Q: The target is an OmpA-like domain-containing protein from Weeksellaceae, possibly just one domain of it.

Target sequence: MPPLKDQWYNFDNVNFKMGSTNQLEAGSAEQVANLVAILKAYPDAKIKIGGYTDKTGDAAVNKEISQKRADFIKGELAKAGVGAQVVSAEGYGSEFAKVPAEASDEERAADRKMAVRFTK

Starting nanobody, numbered sequentially along the chain: QVQLVESGGGLVQAGGSLRLSCAASGFTVLLQKMAWYRQAPGKEREWVAAIMPITGSTKYADSVKGRFTISRDNAKNTVYLQMNSLKPEDTAVYYCYVRGFDRYWGQGTQVTVSA

Predicted starting complex, target first:
Amino acid sequence: MPPLKDQWYNFDNVNFKMGSTNQLEAGSAEQVANLVAILKAYPDAKIKIGGYTDKTGDAAVNKEISQKRADFIKGELAKAGVGAQVVSAEGYGSEFAKVPAEASDEERAADRKMAVRFTK
Amino acid sequence: QVQLVESGGGLVQAGGSLRLSCAASGFTVLLQKMAWYRQAPGKEREWVAAIMPITGSTKYADSVKGRFTISRDNAKNTVYLQMNSLKPEDTAVYYCYVRGFDRYWGQGTQVTVSA
Repeated sequence: MPPLKDQWYNFDNVNFKMGSTNQLEAGSAEQVANLVAILKAYPDAKIKIGGYTDKTGDAAVNKEISQKRADFIKGELAKAGVGAQVVSAEGYGSEFAKVPAEASDEERAADRKMAVRFTK
Repeated sequence: QVQLVESGGGLVQAGGSLRLSCAASGFTVLLQKMAWYRQAPGKEREWVAAIMPITGSTKYADSVKGRFTISRDNAKNTVYLQMNSLKPEDTAVYYCYVRGFDRYWGQGTQVTVSA
């Protein structure tokens, strides 16, 4: 069985509605359900949840919004019975954004994500 | 590091079949949403098919439903695209795709369908 440690899971196309920290766009619930399925299949696995924004907007606001979104995902995992497998939930705001703020929205979308890393 | 290597493209007559392979390394295919995209000359890259982590449920673009099948072999860490009843409109470079922390694309494999 391949080791999980240091592998990433990304909620590709998981988006919160504009300005929301607790409302997902259509289709995003499936990505959360996929993560739940992974964690149930690997009950010894542990994860860190990260929230990431693009470079637009205020850095402190982006950090706060991303933190609330990470906390929301952690809450959804707890409701599904896998909360004990979450080591941390952190919002990084635009700290790791690579695409310039003046680039197109399509290009900046690469930086907007919710992602988890397996730590065990 | 994540790598995706496509193979299996070629020239085939309309109505024929091809099977594309995407050999993956640096991550576990079973645990990821894996997808195929394609890009015809002068057109934007378009999504073709996806297979979901763990469950293996599949989704297809309307233009390929009933003709293409995405699958995976977890022991080989490889994703496949079986393409049947090929049409000239399927001519494109086909790309394997995964998103971990970053987005990753393979180099692509050319599929050419002659009339």

A: Every structure and binding effect discussed here is a computed prediction rather than a measurement.

Q: The first mutant changes the binder's Lys33 to Ser and Phe101 to Tyr. Lys33, in CDR1, grazes the target's Asn13 and Gln31. Phe101, in CDR3, rests against target Trp8, Tyr52 and Lys113, with a backbone hydrogen bond to Lys113. True or false: it is predicted to outperform the starting design.

A: False, it is predicted to underperform, so the start remains the current lead. No reliable pose emerges, and the two mutations' effects cannot be separated.

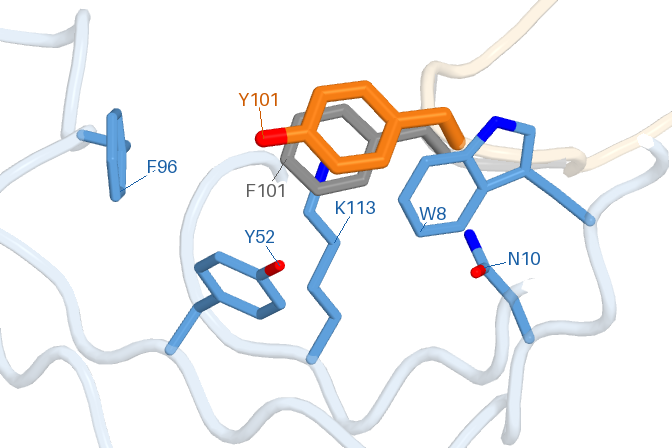
Phe101 to Tyr near target Trp8, Tyr52 and Lys113, with the old side chain gray, the new one orange and target residues blue. In every panel, a dashed line is a polar contact in that particular model; the text follows the consensus of the predictions, so the two can differ.

Q: Say the binder takes Met52 to Leu, Arg99 to Asn and Arg103 to Lys. Met52, in CDR2, brushes target Glu30 and Asn34. In CDR3, Arg99 lies against target Asn10, Asp12 and the like-charged Lys113, forming a salt bridge to Asp12 and a hydrogen bond to Ala110's backbone, while Arg103 leans on Ala110. Gain, loss or no real change?

A: A predicted loss, with an uncertain placement. Short, neutral asparagine cannot form that salt bridge, which may contribute.

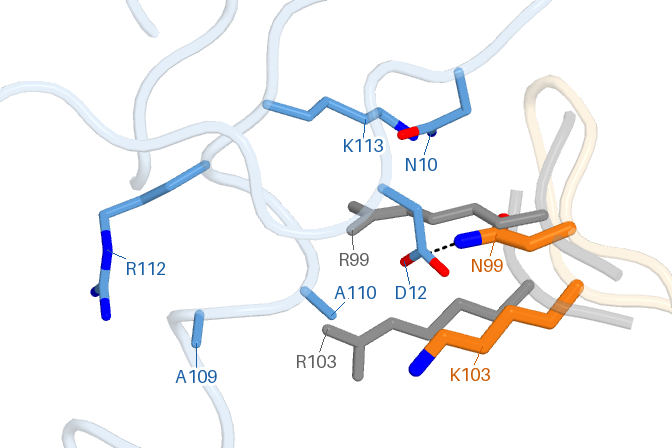
Arg99 to Asn and Arg103 to Lys near target Asn10, Asp12, Ala110 and Lys113.

Q: Binder Lys59, in CDR2, forms a salt bridge with target Glu30, and binder Phe101 sits against target Trp8 and Tyr52. Would Lys59 to Phe with Phe101 to Asn outcompete the current lead?

A: No, it is expected to lose by a wide margin, and the model finds no convincing fit. Giving up both a charge pair and an aromatic contact is a plausible cause.

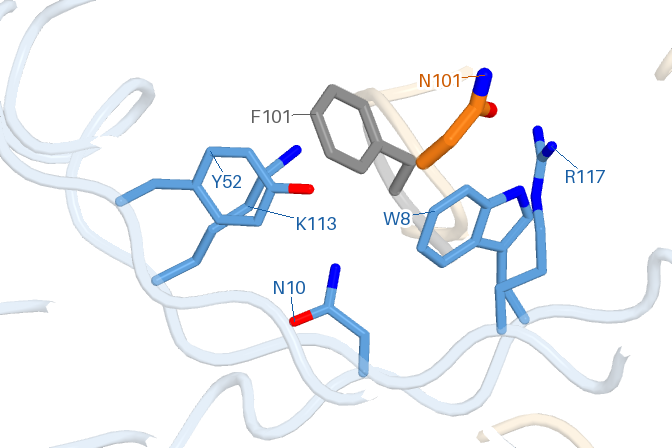
Phe101 to Asn near target Trp8, Tyr52 and Lys113.

Q: Imagine a mutant differing only by Leu31 to Phe and Tyr97 to Trp. Binder Leu31, in CDR1, nestles against target Leu4, Ile38 and Tyr42, and Tyr97, at the base of CDR3, hydrogen-bonds to target Asp12. How would its affinity compare?

A: Predicted affinity is much lower, and the pose is unresolved. A ring may crowd that hydrophobic patch, and tryptophan lacks tyrosine's hydroxyl.

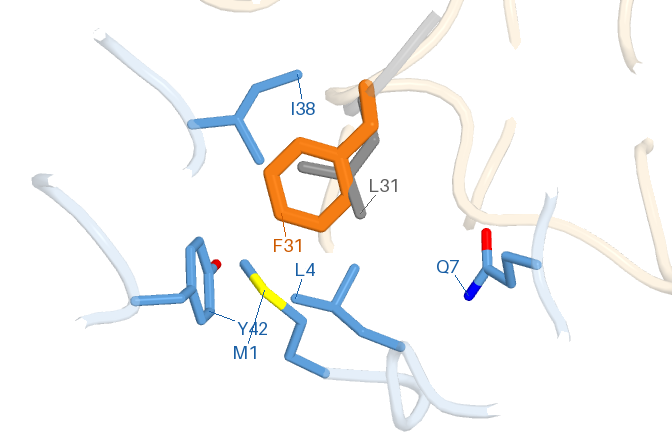
Leu31 to Phe near target Leu4, Ile38 and Tyr42.

Q: Binder Leu31 occupies that same patch, Asp102 in CDR3 forms a salt bridge with target Lys98, and Arg103 touches target Ala110. Briefly: Leu31 to Tyr, Asp102 to Glu, Arg103 to Leu, and binding?

A: They sharply impair predicted binding, leaving no trustworthy geometry. A second ring at binder position 31 again suggests crowding, though either companion mutation could be responsible.

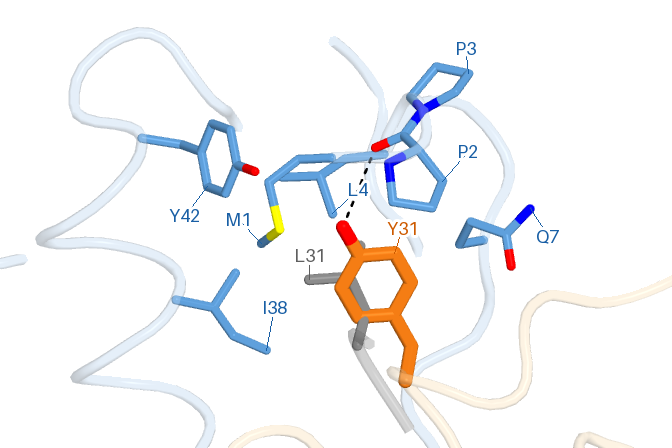
Leu31 to Tyr near target Leu4, Gln7, Ile38 and Tyr42.

Q: Binder Pro53, in CDR2, meets Asn34 and Ile38 on a target helix. Gly100 makes a backbone hydrogen bond to Asn10 on a target strand, and Phe101 contacts target Trp8. True or false: Pro53 to Ala, Gly100 to Tyr and Phe101 to Met should outperform the current lead.

A: False, the mutant is predicted to underperform, and its docking is unclear. Proline restricts a backbone and glycine permits unusual angles, so replacing them may reshape both loops.

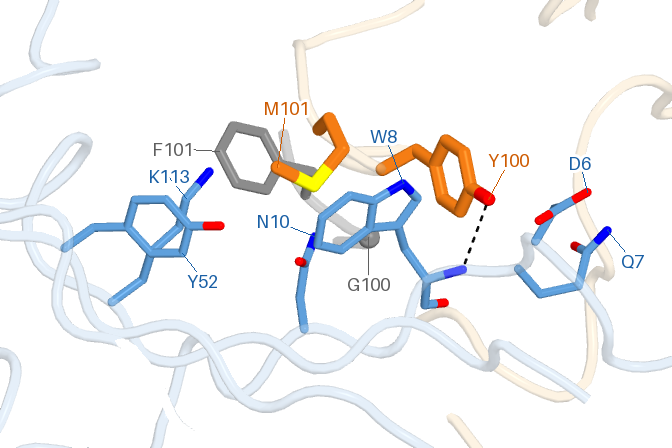
Gly100 to Tyr and Phe101 to Met near target Trp8, Asn10, Tyr52 and Lys113.

Q: Say the binder carries Lys33 to Glu, Arg99 to Thr and Phe101 to Leu. Lys33 only skims the target, Arg99 pairs with target Asp12, and Phe101 lies against target Trp8 and Tyr52. Gain, loss or neither?

A: A large computed loss, with no dependable pose. Removing two positive charges and adding a negative one may suit the target's Asp12 poorly, and an aromatic ring goes too.

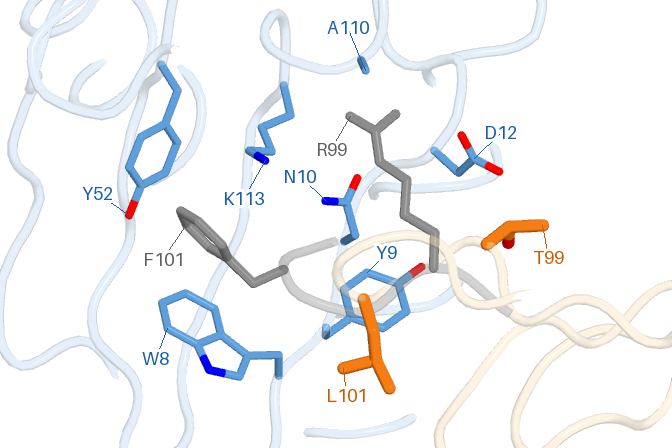
Arg99 to Thr and Phe101 to Leu, overlaid on the earlier design's pose, near target Trp8, Asp12 and Lys113.

Q: Binder Tyr97 hydrogen-bonds to target Asp12, and Arg103 rests on target Ala110. Would Tyr97 to Leu with Arg103 to Gly outcompete the current lead?

A: No, it is predicted to lose badly and has no settled position. Leucine's side chain cannot make that hydrogen bond, and glycine may loosen CDR3.

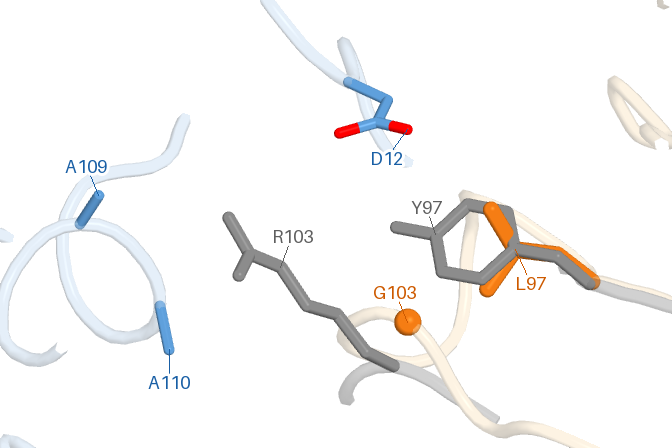
Tyr97 to Leu and Arg103 to Gly, overlaid on the earlier design's pose, near target Asp12 and Ala110.

Q: Binder Arg99 and Asp102 form salt bridges with target Asp12 and Lys98, respectively. Imagine only Arg99 to Lys and Asp102 to Asn. How would affinity compare?

A: Modelled affinity is lower, and the arrangement is uncertain. Even these mild swaps may cost something: lysine offers fewer hydrogen-bond donors than arginine, and asparagine lacks aspartate's charge.

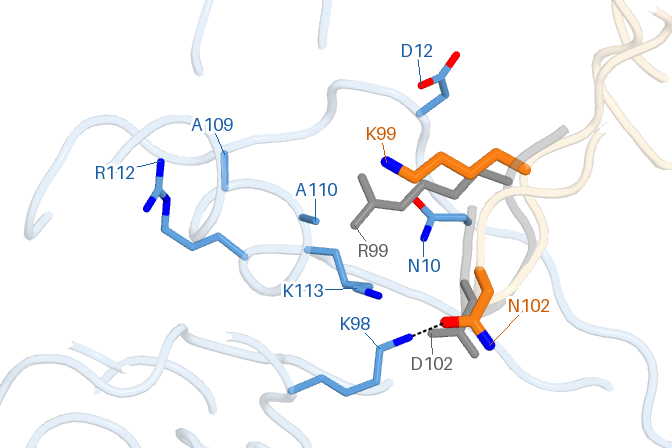
Arg99 to Lys and Asp102 to Asn near target Asp12, Lys98 and Ala110.

Q: Binder Thr28, in CDR1, touches target Pro2 and hydrogen-bonds to Gln7 through both backbone and side chain. Pro53 meets the target helix, and Phe101 meets target Trp8. Briefly: Thr28 to Gln, Pro53 to Trp, Phe101 to Ile?

A: They severely impair predicted binding, and no credible complex appears. The two bulkier replacements may disturb close contacts, while isoleucine lacks a flat face for the target's rings.

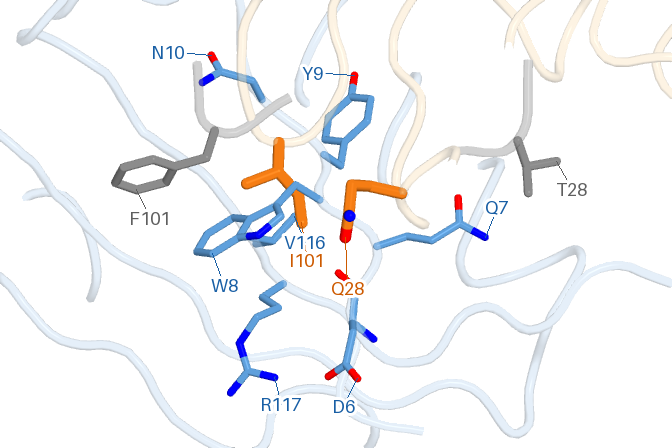
Thr28 to Gln and Phe101 to Ile, overlaid on the earlier design's pose, near target Gln7, Trp8 and Asn10.

Q: Binder Leu30 grazes target Tyr42, Met52 brushes target Glu30 and Asn34, and Ile54, in CDR2, sits on target Ala37 and Ile38. True or false: Leu30 to Arg, Met52 to Glu and Ile54 to Phe should outperform the current lead.

A: True, this mutant is predicted to outperform it and becomes the current lead, carrying all three mutations forward. Binder Phe54 extends along the target helix to Ala41. Glu52 hydrogen-bonds to target Gln31 and Asn34, despite pressing against the like-charged Glu30. Arg30 still only grazes target Tyr42. Elsewhere, binder Pro53 gains target Tyr9, while Leu31 loses target Tyr42. Better coverage of the helix probably helps, but no single mutation can take the credit.

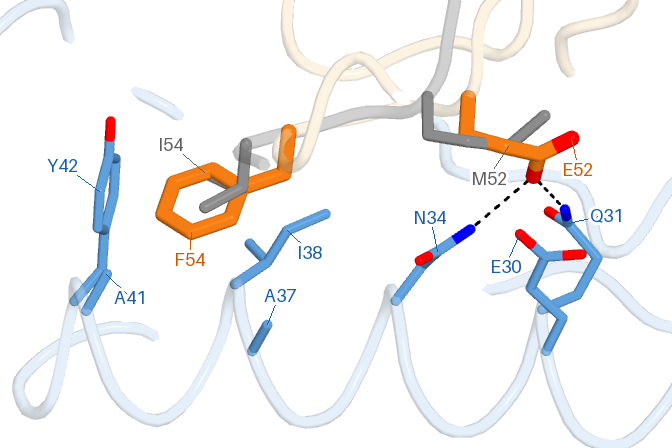
Met52 to Glu and Ile54 to Phe near target Glu30, Gln31, Asn34, Ala37, Ile38 and Ala41.

Q: Say this lead takes Phe54 to Leu, Arg99 to His and Phe101 to Trp. Phe54 covers target Ala37, Ile38 and Ala41. Arg99 pairs with target Asp12 and bonds to the backbone of Ala110 and Arg112, while Phe101 contacts target Trp8, Tyr52 and Lys113. Gain, loss or neither?

A: A steep predicted loss, without a clear binding mode. Histidine is shorter than arginine and mostly neutral, and tryptophan may be too large for its spot.

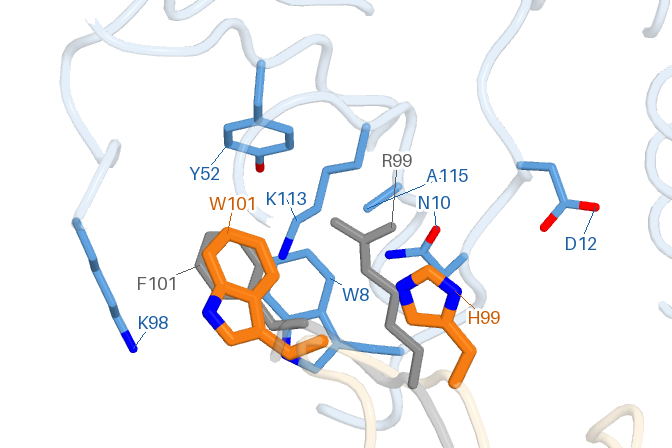
Arg99 to His and Phe101 to Trp near target Trp8, Asp12, Tyr52 and Lys113.

Q: Binder Gln32, in CDR1, hydrogen-bonds to the backbone of target Trp8, and Phe54 lies along the target helix. Would Gln32 to Leu with Phe54 to Leu outcompete the current lead?

A: No, it is expected to fall far behind, with its placement in doubt. Leucine cannot replace glutamine's hydrogen bond and may cover less helix than phenylalanine.

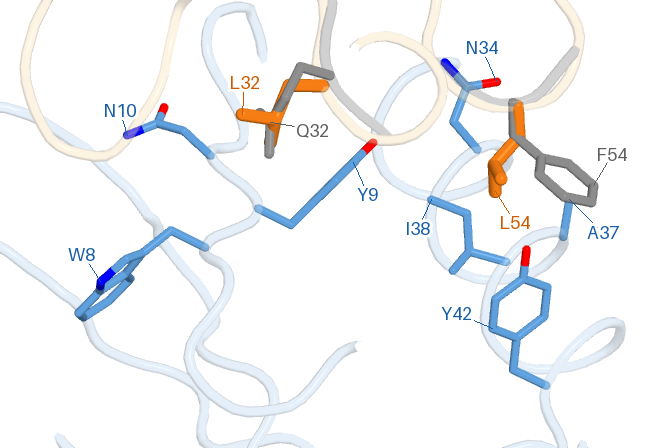
Gln32 to Leu and Phe54 to Leu, overlaid on the earlier design's pose, near target Trp8, Ala37 and Ile38.

Q: Imagine only Phe101 to Leu and Arg103 to Tyr, where the binder touches target Trp8, Tyr52 and Lys113 with the first and Ala110 with the second. How would affinity compare?

A: Predicted affinity is far lower, and no pose is persuasive. Every mutant without a ring at binder position 101 has lost so far, suggesting that one matters, although each carries other changes.

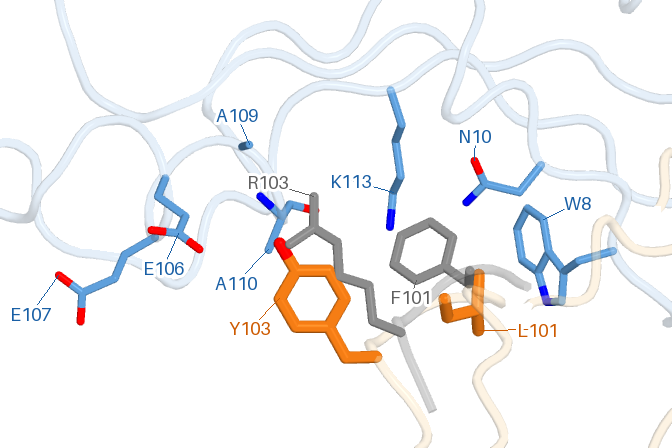
Phe101 to Leu and Arg103 to Tyr near target Trp8, Glu106, Ala110 and Lys113.

Q: Binder Phe54 spans target Ala37, Ile38 and Ala41, Tyr97 now just skims target Asp12, and Asp102 pairs with target Lys98. Briefly: Phe54 to Tyr, Tyr97 to Arg, Asp102 to Tyr?

A: They greatly impair computed binding, and the complex is poorly defined. The Lys98 salt bridge cannot survive, and an added hydroxyl may suit the nonpolar helix face poorly.

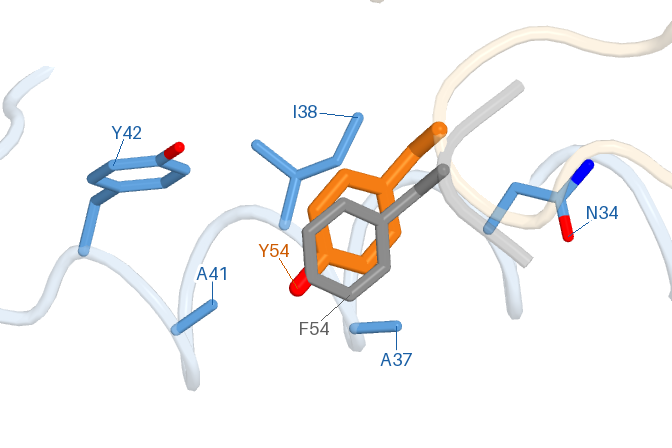
Phe54 to Tyr near target Ala37, Ile38 and Ala41.

Q: Binder Leu31 now contacts target Leu4 and Ile38, and Phe101 still lies against target Trp8, Tyr52 and Lys113. True or false: Leu31 to Ile with Phe101 to Tyr should outperform the current lead.

A: True, by a large predicted margin, and both mutations are kept. Binder Ile31 holds target Leu4 and Ile38, regains Tyr42 and adds Phe118. Tyr101 keeps phenylalanine's contacts, including the backbone bond to target Lys113, while binder Arg99 stops packing against target Asp12. Isoleucine's branching may fit the hydrophobic patch better, but neither mutation appears alone. Tyr101 also features in the losing first mutant, so that loss may reflect Lys33 to Ser or the different background.

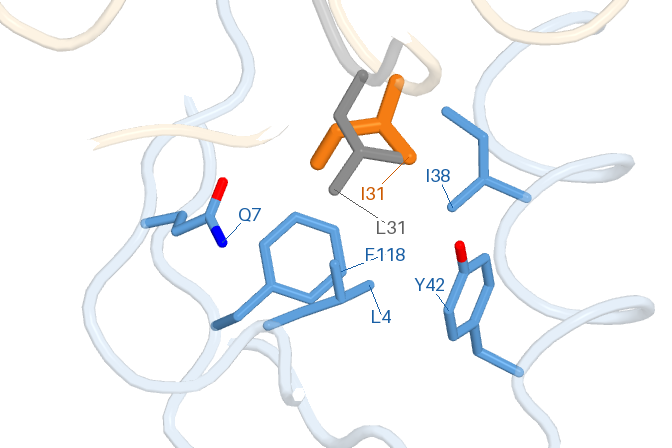
Leu31 to Ile near target Leu4, Ile38, Tyr42 and Phe118.

Q: Which design is best overall?

A: That last mutant, which differs from the start by Leu30 to Arg, Leu31 to Ile, Met52 to Glu, Ile54 to Phe and Phe101 to Tyr. It is predicted to bind far better than the start, with moderate confidence in the modelled interface.

Final sequence: QVQLVESGGGLVQAGGSLRLSCAASGFTVRIQKMAWYRQAPGKEREWVAAIEPFTGSTKYADSVKGRFTISRDNAKNTVYLQMNSLKPEDTAVYYCYVRGYDRYWGQGTQVTVSA

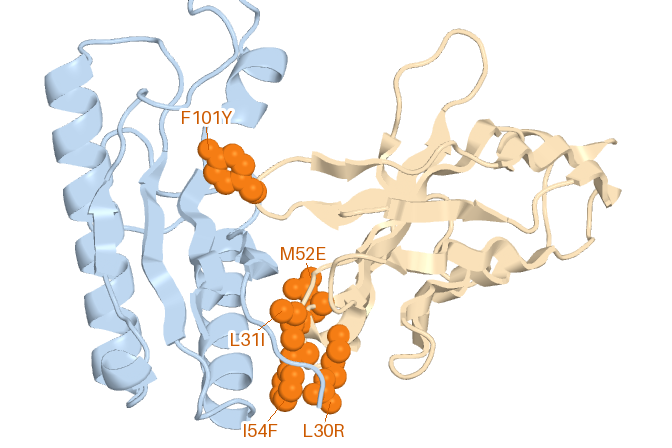
The whole final complex, with the target pale blue, the binder pale orange and side chains that differ from the start as orange spheres.

Q: What does this target want from a binder?

A: The predictions favor three nonpolar anchors: a branched aliphatic side chain at binder position 31 against target Leu4, Ile38, Tyr42 and Phe118; phenylalanine at 54 along target Ala37, Ile38 and Ala41; and tyrosine or phenylalanine at 101 against target Trp8, Tyr52 and Lys113.

Around these, they favor hydrogen bonds from binder Thr28, Gln32 and Gly100 to the target strand running from Gln7 to Asn10, from binder Glu52 to target Gln31 and Asn34, and from binder Arg99 to the backbone of target Ala110 and Arg112. In the final model, binder Lys33, Lys59 and Asp102 form salt bridges with target Asp12, Glu30 and Lys98, respectively.

They disfavor rings at binder position 31, non-aromatic residues or tryptophan at 101, removal of those charges, and replacement of Pro53, Tyr97, Arg99, Gly100 or Arg103. Every mutant combines several mutations, so these preferences remain inferences.